# Reading a minibinder interface on phosphoglycolate phosphatase

A tyrosine on a helix of phosphoglycolate phosphatase from Pseudomonadota marks the site examined here. It forms an aromatic patch with a nearby tryptophan, amid smaller hydrophobic side chains and charged residues. All structures and outcomes described here come from computation, and none has been checked in the laboratory.

Target sequence: MQPAVNHVQAAAFDLDGTLCDSIPDLAAAANAVRRALGLAELPQHTVESYVGDGLAALVHRTLTADFDGQAEEKQWEQGYTLFVRHYAEHIADATRPYPGVAAGLELLKSLGIPLAVVTNKSETLAVKLLRALGLADHFSLIVGGDTLSEKKPAPAPLLYAAETLGVPPQNMLMVGDSRNDILAARAAGCPAVGVSYGYGDMAALSRDPATRPDLVVSSLPEIYEHLRPQREQDAEAV

Starting binder: SAAIHREIIRLANMLIVALVEHKQDIRNGDSEDEQERKKQIAQRILDELVRFIRENGAEEKLDDVERILEAFQ

Structure prediction before any mutation:
């Protein structure tokens, strides 16, 4: 059943894996940390599997080479500092928006709806990255993983974004590539849009009722195409 | 506490990024006004981080702050 994307008044977007392909620069930072500590480098696809639960988790996983690993506190603090420094110095060396992202954001803005970023990346780094990519001006609000006391998959970041944008959560899309995005959307009462081009296995998430998004798209302009007929109907009803 | 630790990490992250940006302004030859603005941003974050550490009795974390600053000499 296609859930209603009727009355969409705002849209929130994940950053990594949804707006931009950031894994090359995140992997470079992870491996800079490992080299500084005398550890063997990790394949980029391994670092990709570590991303999505915030920088603190990424550094634990980087240091231990284990998704469930927890580094000793002092080593983690050292690794965290090294990671943030390297990543901030190289924020967009290789990171680029996915094809169609800028165009899709412009199309959605043409509908008169405000846009937000809701990411588990720290707010300071998210702002720096979005500015470096020339995307920051599309968004009225950027919510990072440290902006609030909770992050995705908790609903609080989306509830905060909806409140700040002045819309009910059921009228704000959550657009993301991963399990955390869909679960946060469900918990907040936001319609979930999954992108098929990111890091998460959207086909697998769609097969499981617990994580099935309301809509799957292969590019951001497709979201506009789903919303356009409703906007034409609303204009004619006046 | 976990909330205190989380806030220290958030402020430390902000400090590191501010120091990176100041260093990049110097390296790029940005205006003296812009360099001074970035320096003042980093200083305000440093002051807040040290104040938060002291107010919450986490003085062992001052060694971490010193290590951050030494990395940007």
């Amino acid at each position: 059943m296609q859930p209603a994307v009727n009355h969409v008044q705002a849209a929130a977007f994940d950053l990594d894996g949804t707006l931009c392909d950031s894994i090359p620069d995140l992997a470079a930072a992870a491996n800079a940390v490992r080299r500084a500590l005398g550890l063997a480098e990790l394949p980029q696809h391994t670092v990709e599997s570590y991303v999505g639960d915030g920088l603190a988790a990424l550094v634990h996983r980087t240091l231990t080479a284990d998704f469930d690993g927890q580094a000793e506190e002092k080593q983690w603090e050292q690794g965290y500092t090294l990671f943030v420094r390297h990543y901030a110095e190289h924020i967009a060396d290789a990171t680029r928006p996915y094809p169609g992202v800028a165009a899709g954001l412009e199309l959605l803005k043409s509908l008169g709806i405000p846009l937000a970023v809701v990411t588990n990346k720290s707010e300071t780094l998210a702002v720096k990255l979005l500015r470096a990519l020339g995307l920051a001006d599309h968004f009225s609000l950027i919510v990072g993983g440290d902006t609030l006391s909770e992050k995705k998959p908790a609903p609080a970041p989306l509830l905060y974004a909806a409140e700040t944008l002045g819309v009910p959560p059921q009228n704000m899309l959550m657009v993301g590539d991963s399990r955390n995005d869909i679960l946060a959307a469900r918990a907040a009462g936001c319609p979930a849009v999954g992108v098929s081009y990111g890091y998460g296995d959207m086909a697998a998430l769609s097969r499981d009722p617990a994580t099935r998004p309301d809509l799957v798209v292969s590019s951001l302009p497709e979201i506009y195409e789903h919303l356009r007929p409703q906007r034409e109907q609303d204009a004619e009803a006046v | 506490s976990a909330a205190i630790h989380r806030e220290i990490i958030r402020l430390a992250n902000m400090l590191i990024v501010a120091l990176v940006e100041h260093k990049q302004d110097i390296r790029n030859g940005d205006s003296e006004d812009e360099q001074e603005r970035k320096k003042q941003i980093a200083q305000r974050i440093l002051d807040e981080l040290v104040r938060f550490i002291r107010e919450n009795g986490a003085e062992e974390k001052l060694d971490d702050v010193e290590r951050i600053l030494e990395a940007f000499q």

The binder's first helix supplies most of the interface, running past the target's Trp76 and Tyr80 toward Glu89 and Lys128. Its third helix lies beside the target's Glu73, Glu77 and Arg85. Each candidate is built on the baseline, the best design so far, and compared with it.

## Asn13Trp

Asn13Trp, in the binder's first helix, is predicted to weaken binding greatly. The asparagine rests against the target's Tyr80 and Val84 and hydrogen-bonds to Ser122 in a loop. With tryptophan, the binder cannot be placed reliably, probably because the large ring does not fit a space suited to a small polar group. Asn13 stays.

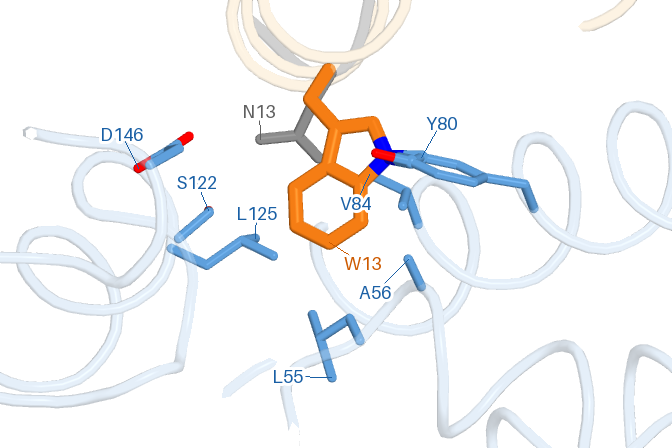
Asn13Trp, with the old side chain gray, the new one orange and target residues blue, including Tyr80, Val84 and Ser122. Here and below, any dashes link polar atoms that lie close in one sampled model; the discussion ignores those that don't recur across predictions.

## Glu21Arg

The calculation strongly disfavors Glu21Arg, farther along the same helix. Glutamate forms a salt bridge with the target's Lys128, whereas the arginine candidate has no dependable bound arrangement. Repulsion between positive side chains is a likely cause, and the substitution is dropped.

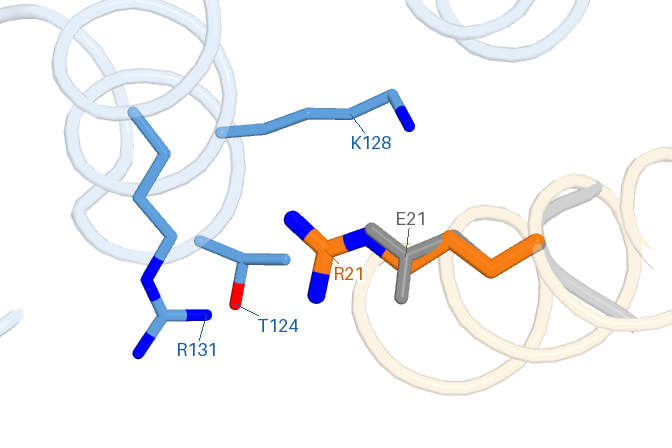
Glu21Arg, laid onto the earlier design's pose, with target Thr124, Lys128 and Arg131.

## Ile45Val

Ile45Val, in the second helix, leaves predicted binding about the same. Neither side chain makes a lasting contact with the target, and the binder seems to tolerate losing a methyl group here. The baseline keeps isoleucine.

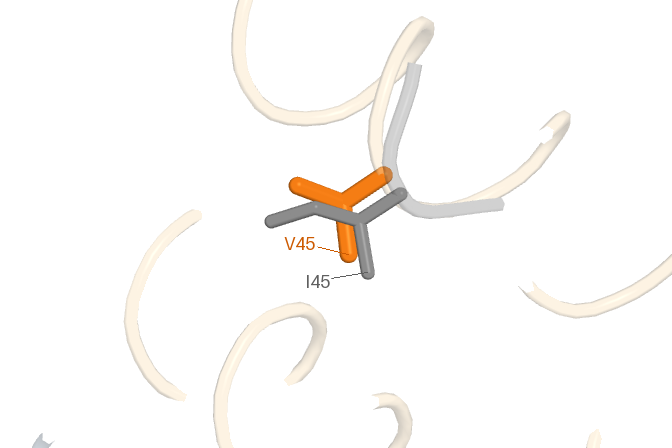
Ile45Val, with no target residue close enough to draw.

## Ile16Tyr

The Ile16Tyr candidate is expected to be a much weaker binder. From the first helix, isoleucine nestles against the target's Thr81, Val84 and Arg85. Tyrosine retains only Arg85, and the binder shifts, suggesting that the ring is too bulky.

Some contacts appear: binder Arg6 meets target Trp76, binder Ile9 meets target Glu77, and binder Arg10 forms a salt bridge to target Asp146. Meanwhile, binder Val20 leaves target Ala88 and Glu89, and binder Lys61 loses its bridge to target Glu73. Ile16 is retained.

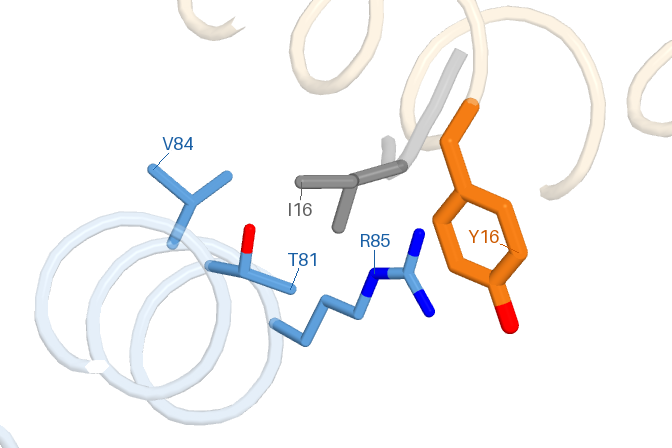
Ile16Tyr beside target Thr81, Val84 and Arg85.

## Glu21Asp

Glu21Asp is predicted to strengthen binding. Both acids form a salt bridge with the target's Lys128, so the contacts alone do not explain the gain. Aspartate is shorter and may give up less freedom of motion on pairing, while preserving the negative charge that arginine reverses. Asp21 enters the baseline.

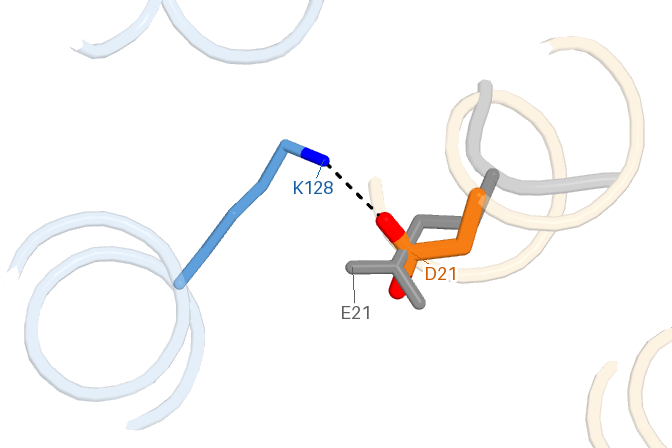
Glu21Asp beside target Lys128.

## Ala71Glu

The calculation is essentially indifferent to Ala71Glu, near the end of the third helix. The backbone hydrogen bond to the target's Arg85 persists, and glutamate adds a salt bridge to that residue. The cost of drawing charged groups out of water may cancel the attraction. Alanine stays.

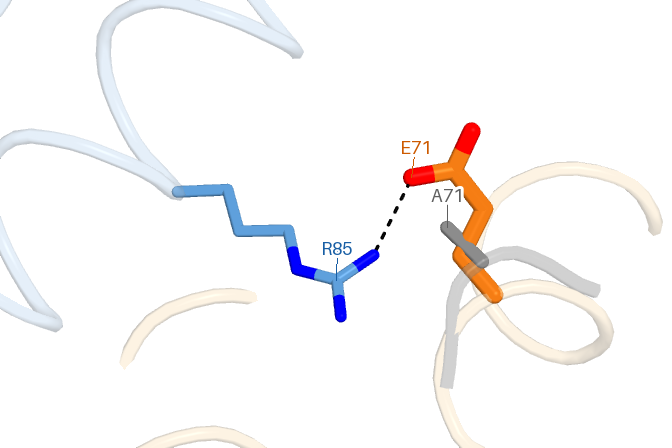
Ala71Glu beside target Arg85.

## Lys61Tyr

Lys61Tyr, also in the third helix, is computed to be roughly neutral. Lysine forms salt bridges with the target's Glu73 and Glu77, while tyrosine only grazes Glu77. Those bridges apparently contribute little overall. The baseline is unchanged.

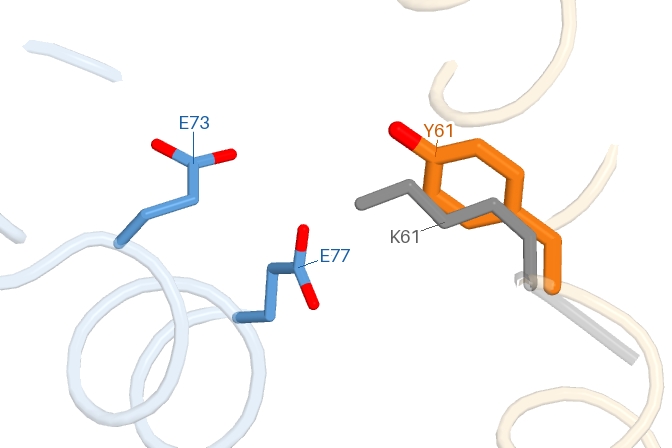
Lys61Tyr with target Glu73 and Glu77.

## Ile9Phe

Ile9Phe, in the first helix, is computed to be unfavorable. Both side chains lie against the target's Trp76 and Tyr80, so no lost partner accounts for the result. The larger, rigid ring may fit less comfortably, even among other aromatics. It is not carried forward.

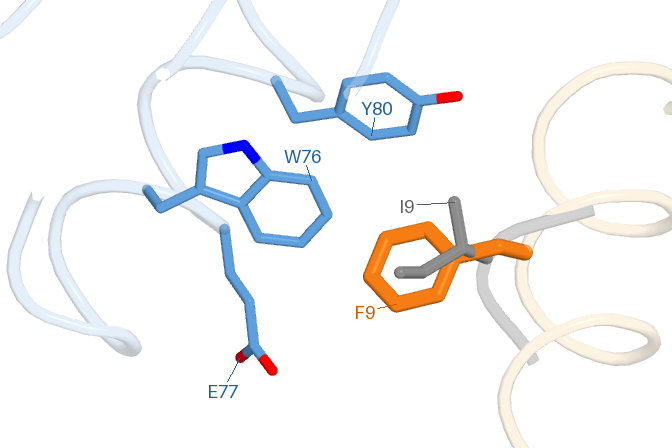
Ile9Phe with target Trp76, Glu77 and Tyr80.

## Ile9Val

With Ile9Val, the candidate is expected to bind about as well as the baseline. Valine still reaches the target's Trp76 and Tyr80. Taken with phenylalanine, this suggests that the position accepts a compact branched side chain more readily than extra bulk. Isoleucine remains.

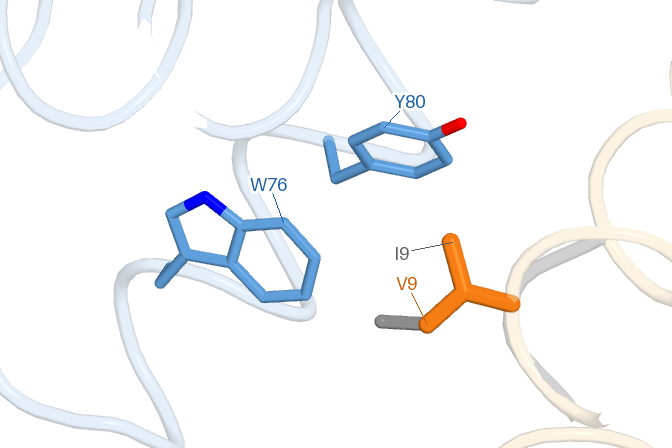
Ile9Val with target Trp76 and Tyr80.

## Ile68Leu

Ile68Leu makes little difference to predicted binding. This third-helix isoleucine just brushes the target's Thr81, and leucine has no persistent partner on the target. There is probably little to lose, and the baseline keeps Ile68.

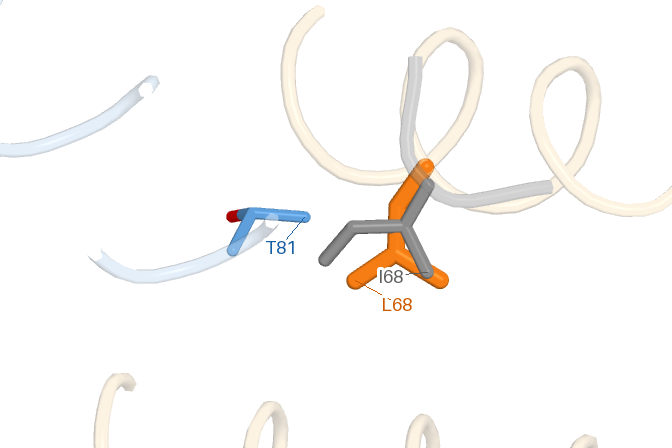
Ile68Leu near target Thr81.

## Asp25Ala

The calculation favors Asp25Ala, in the first helix. Neither residue holds a contact with the target, so the effect appears indirect. The binder's Lys23 no longer sits close to the target's Arg85, which may ease repulsion between positive charges. Alanine also suits a helix better than aspartate does, though neither explanation is established. Ala25 joins Asp21 in the baseline.

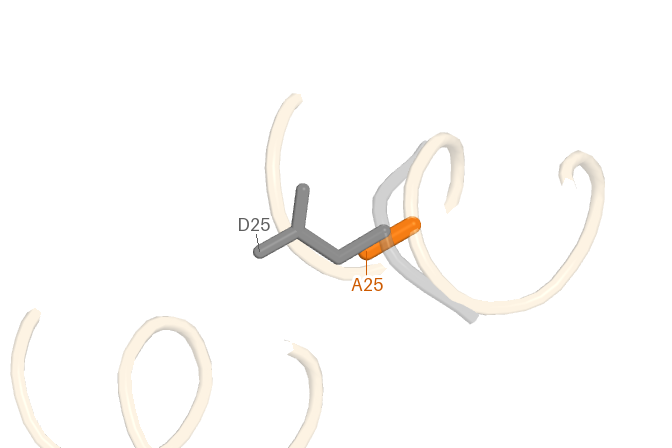
Asp25Ala, with no target residue near enough to show.

## Asp64Trp

Asp64Trp, in the third helix, is predicted to strengthen binding greatly. Aspartate places a negative charge near the target's Glu77. Tryptophan instead settles against the target's Trp76, Glu77 and Tyr80, with hydrogen bonds to the Glu77 backbone and to Thr81.

Nearby, binder Arg67 gains a salt bridge to target Glu77 and binder Ile68 closes onto target Thr81, although binder Met14 loses touch with target Thr124. The gain plausibly combines relief of repulsion with burial of aromatic surface, and this candidate cannot separate the two. Trp64 is carried forward.

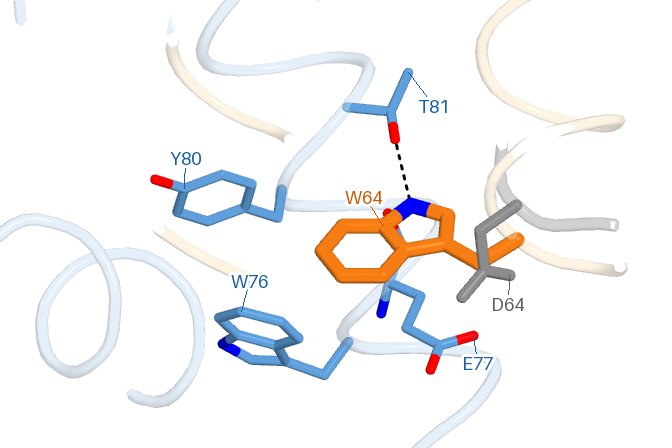
Asp64Trp with target Trp76, Glu77, Tyr80 and Thr81.

## Arg10Tyr

Arg10Tyr, in the first helix, is neither favored nor disfavored by the calculation. Either side chain leans against Asp146 in a target loop, suggesting that positive charge is not essential here. Arg10 stays.

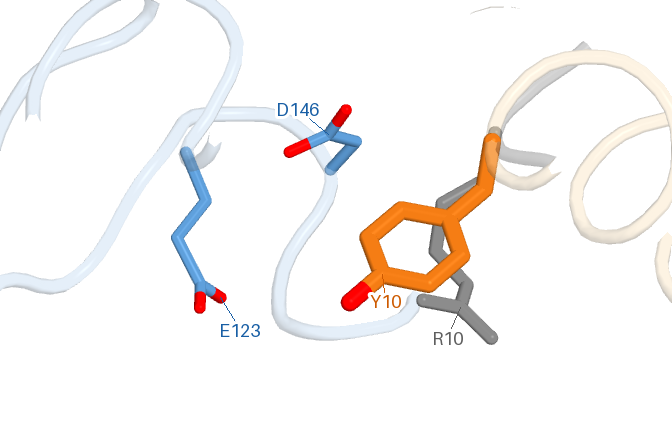
Arg10Tyr with target Glu123 and Asp146.

## Lys61His

Predicted binding is about the same with Lys61His. The salt bridges to the target's Glu73 and Glu77 give way to glancing contacts, and binder Ile68 no longer rests on target Thr81. As with tyrosine, the bridges look dispensable. Histidine is not adopted.

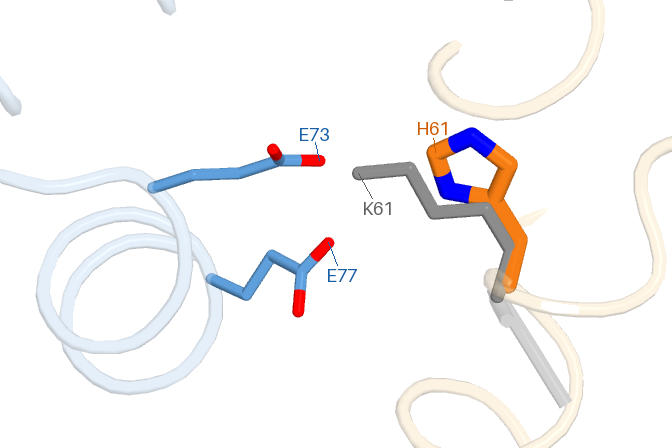
Lys61His with target Glu73 and Glu77.

## Lys61Val

Lys61Val is computed to have little net effect. Valine gives up lysine's salt bridges and does not steadily engage the target, while binder Ile16 gains contact with target Tyr80. Such different side chains faring alike suggests that binder position 61 is permissive. The baseline keeps lysine.

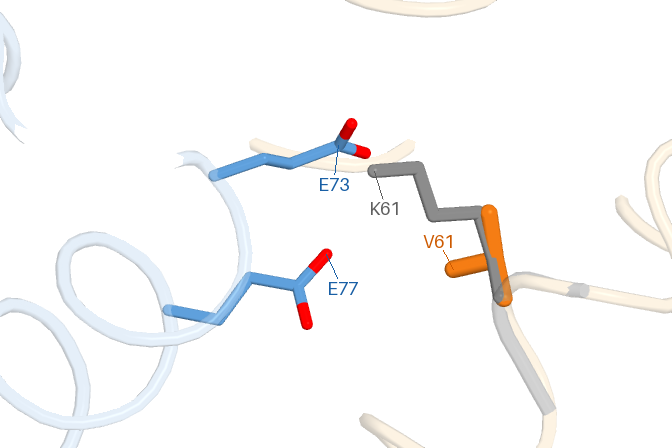
Lys61Val with target Glu73 and Glu77.

## Val17Trp

Val17Trp, in the first helix, is expected to give a far weaker binder. Valine sits against the target's Thr124 and Leu125, and tryptophan extends this to Ala88, Ile91 and Lys128. However, binder Arg10 leaves target Asp146, and hydrogen bonds disappear from binder Asn13 to target Ser122 and from binder Gln24 to the target's Glu89 backbone. The ring probably gains its own contacts by disturbing the seating of the helix. Valine is retained.

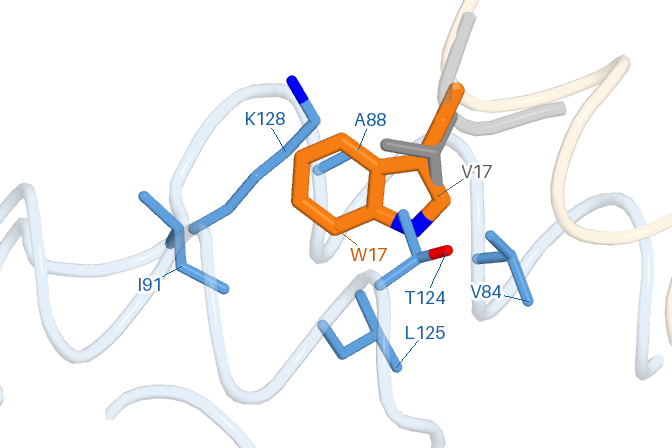
Val17Trp among target Val84, Ala88, Ile91, Thr124, Leu125 and Lys128.

## The design with Glu21Asp, Asp25Ala and Asp64Trp

The best design overall carries Glu21Asp, Asp25Ala and Asp64Trp. It is expected to be a much stronger binder than the starting design, and its interface is modelled with confidence.

Final binder: SAAIHREIIRLANMLIVALVDHKQAIRNGDSEDEQERKKQIAQRILDELVRFIRENGAEEKLDWVERILEAFQ

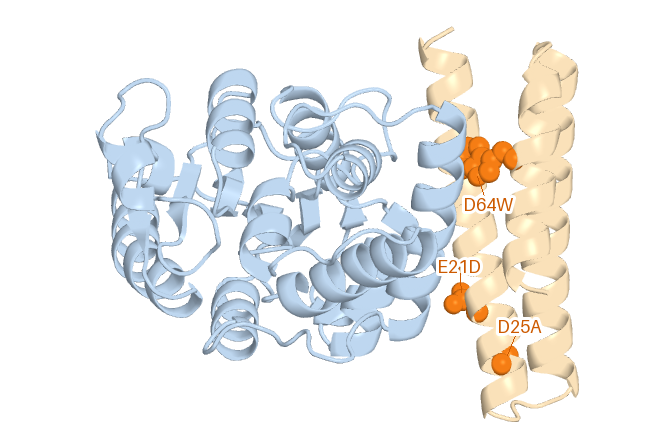
The whole final complex, with the target pale blue, the binder pale orange and the side chains of Glu21Asp, Asp25Ala and Asp64Trp as orange spheres.

## What this target wants from a binder

The predictions favor compact side chains along the binder's first helix. Isoleucine or valine at position 9 suits the target's Trp76 and Tyr80, and binder Asn13 offers hydrogen bonds to target Tyr80 and Ser122. Binder Ile16 covers target Thr81, Val84 and Arg85, while binder Val17 meets target Thr124 and Leu125. The aromatic replacements tried at these positions are all disfavored, even when they touch more of the target.

Bulk is favored at binder position 64, where tryptophan reaches the aromatic patch from the third helix. The calculation also prefers an acid at binder position 21, especially aspartate, opposite target Lys128, and alanine over aspartate at binder position 25. Salt bridges from binder positions 61 and 71 appear optional. The predictions argue against crowding the closely fitted face of the first helix, and against placing like charges beside the target's Lys128, Glu77 and possibly Arg85.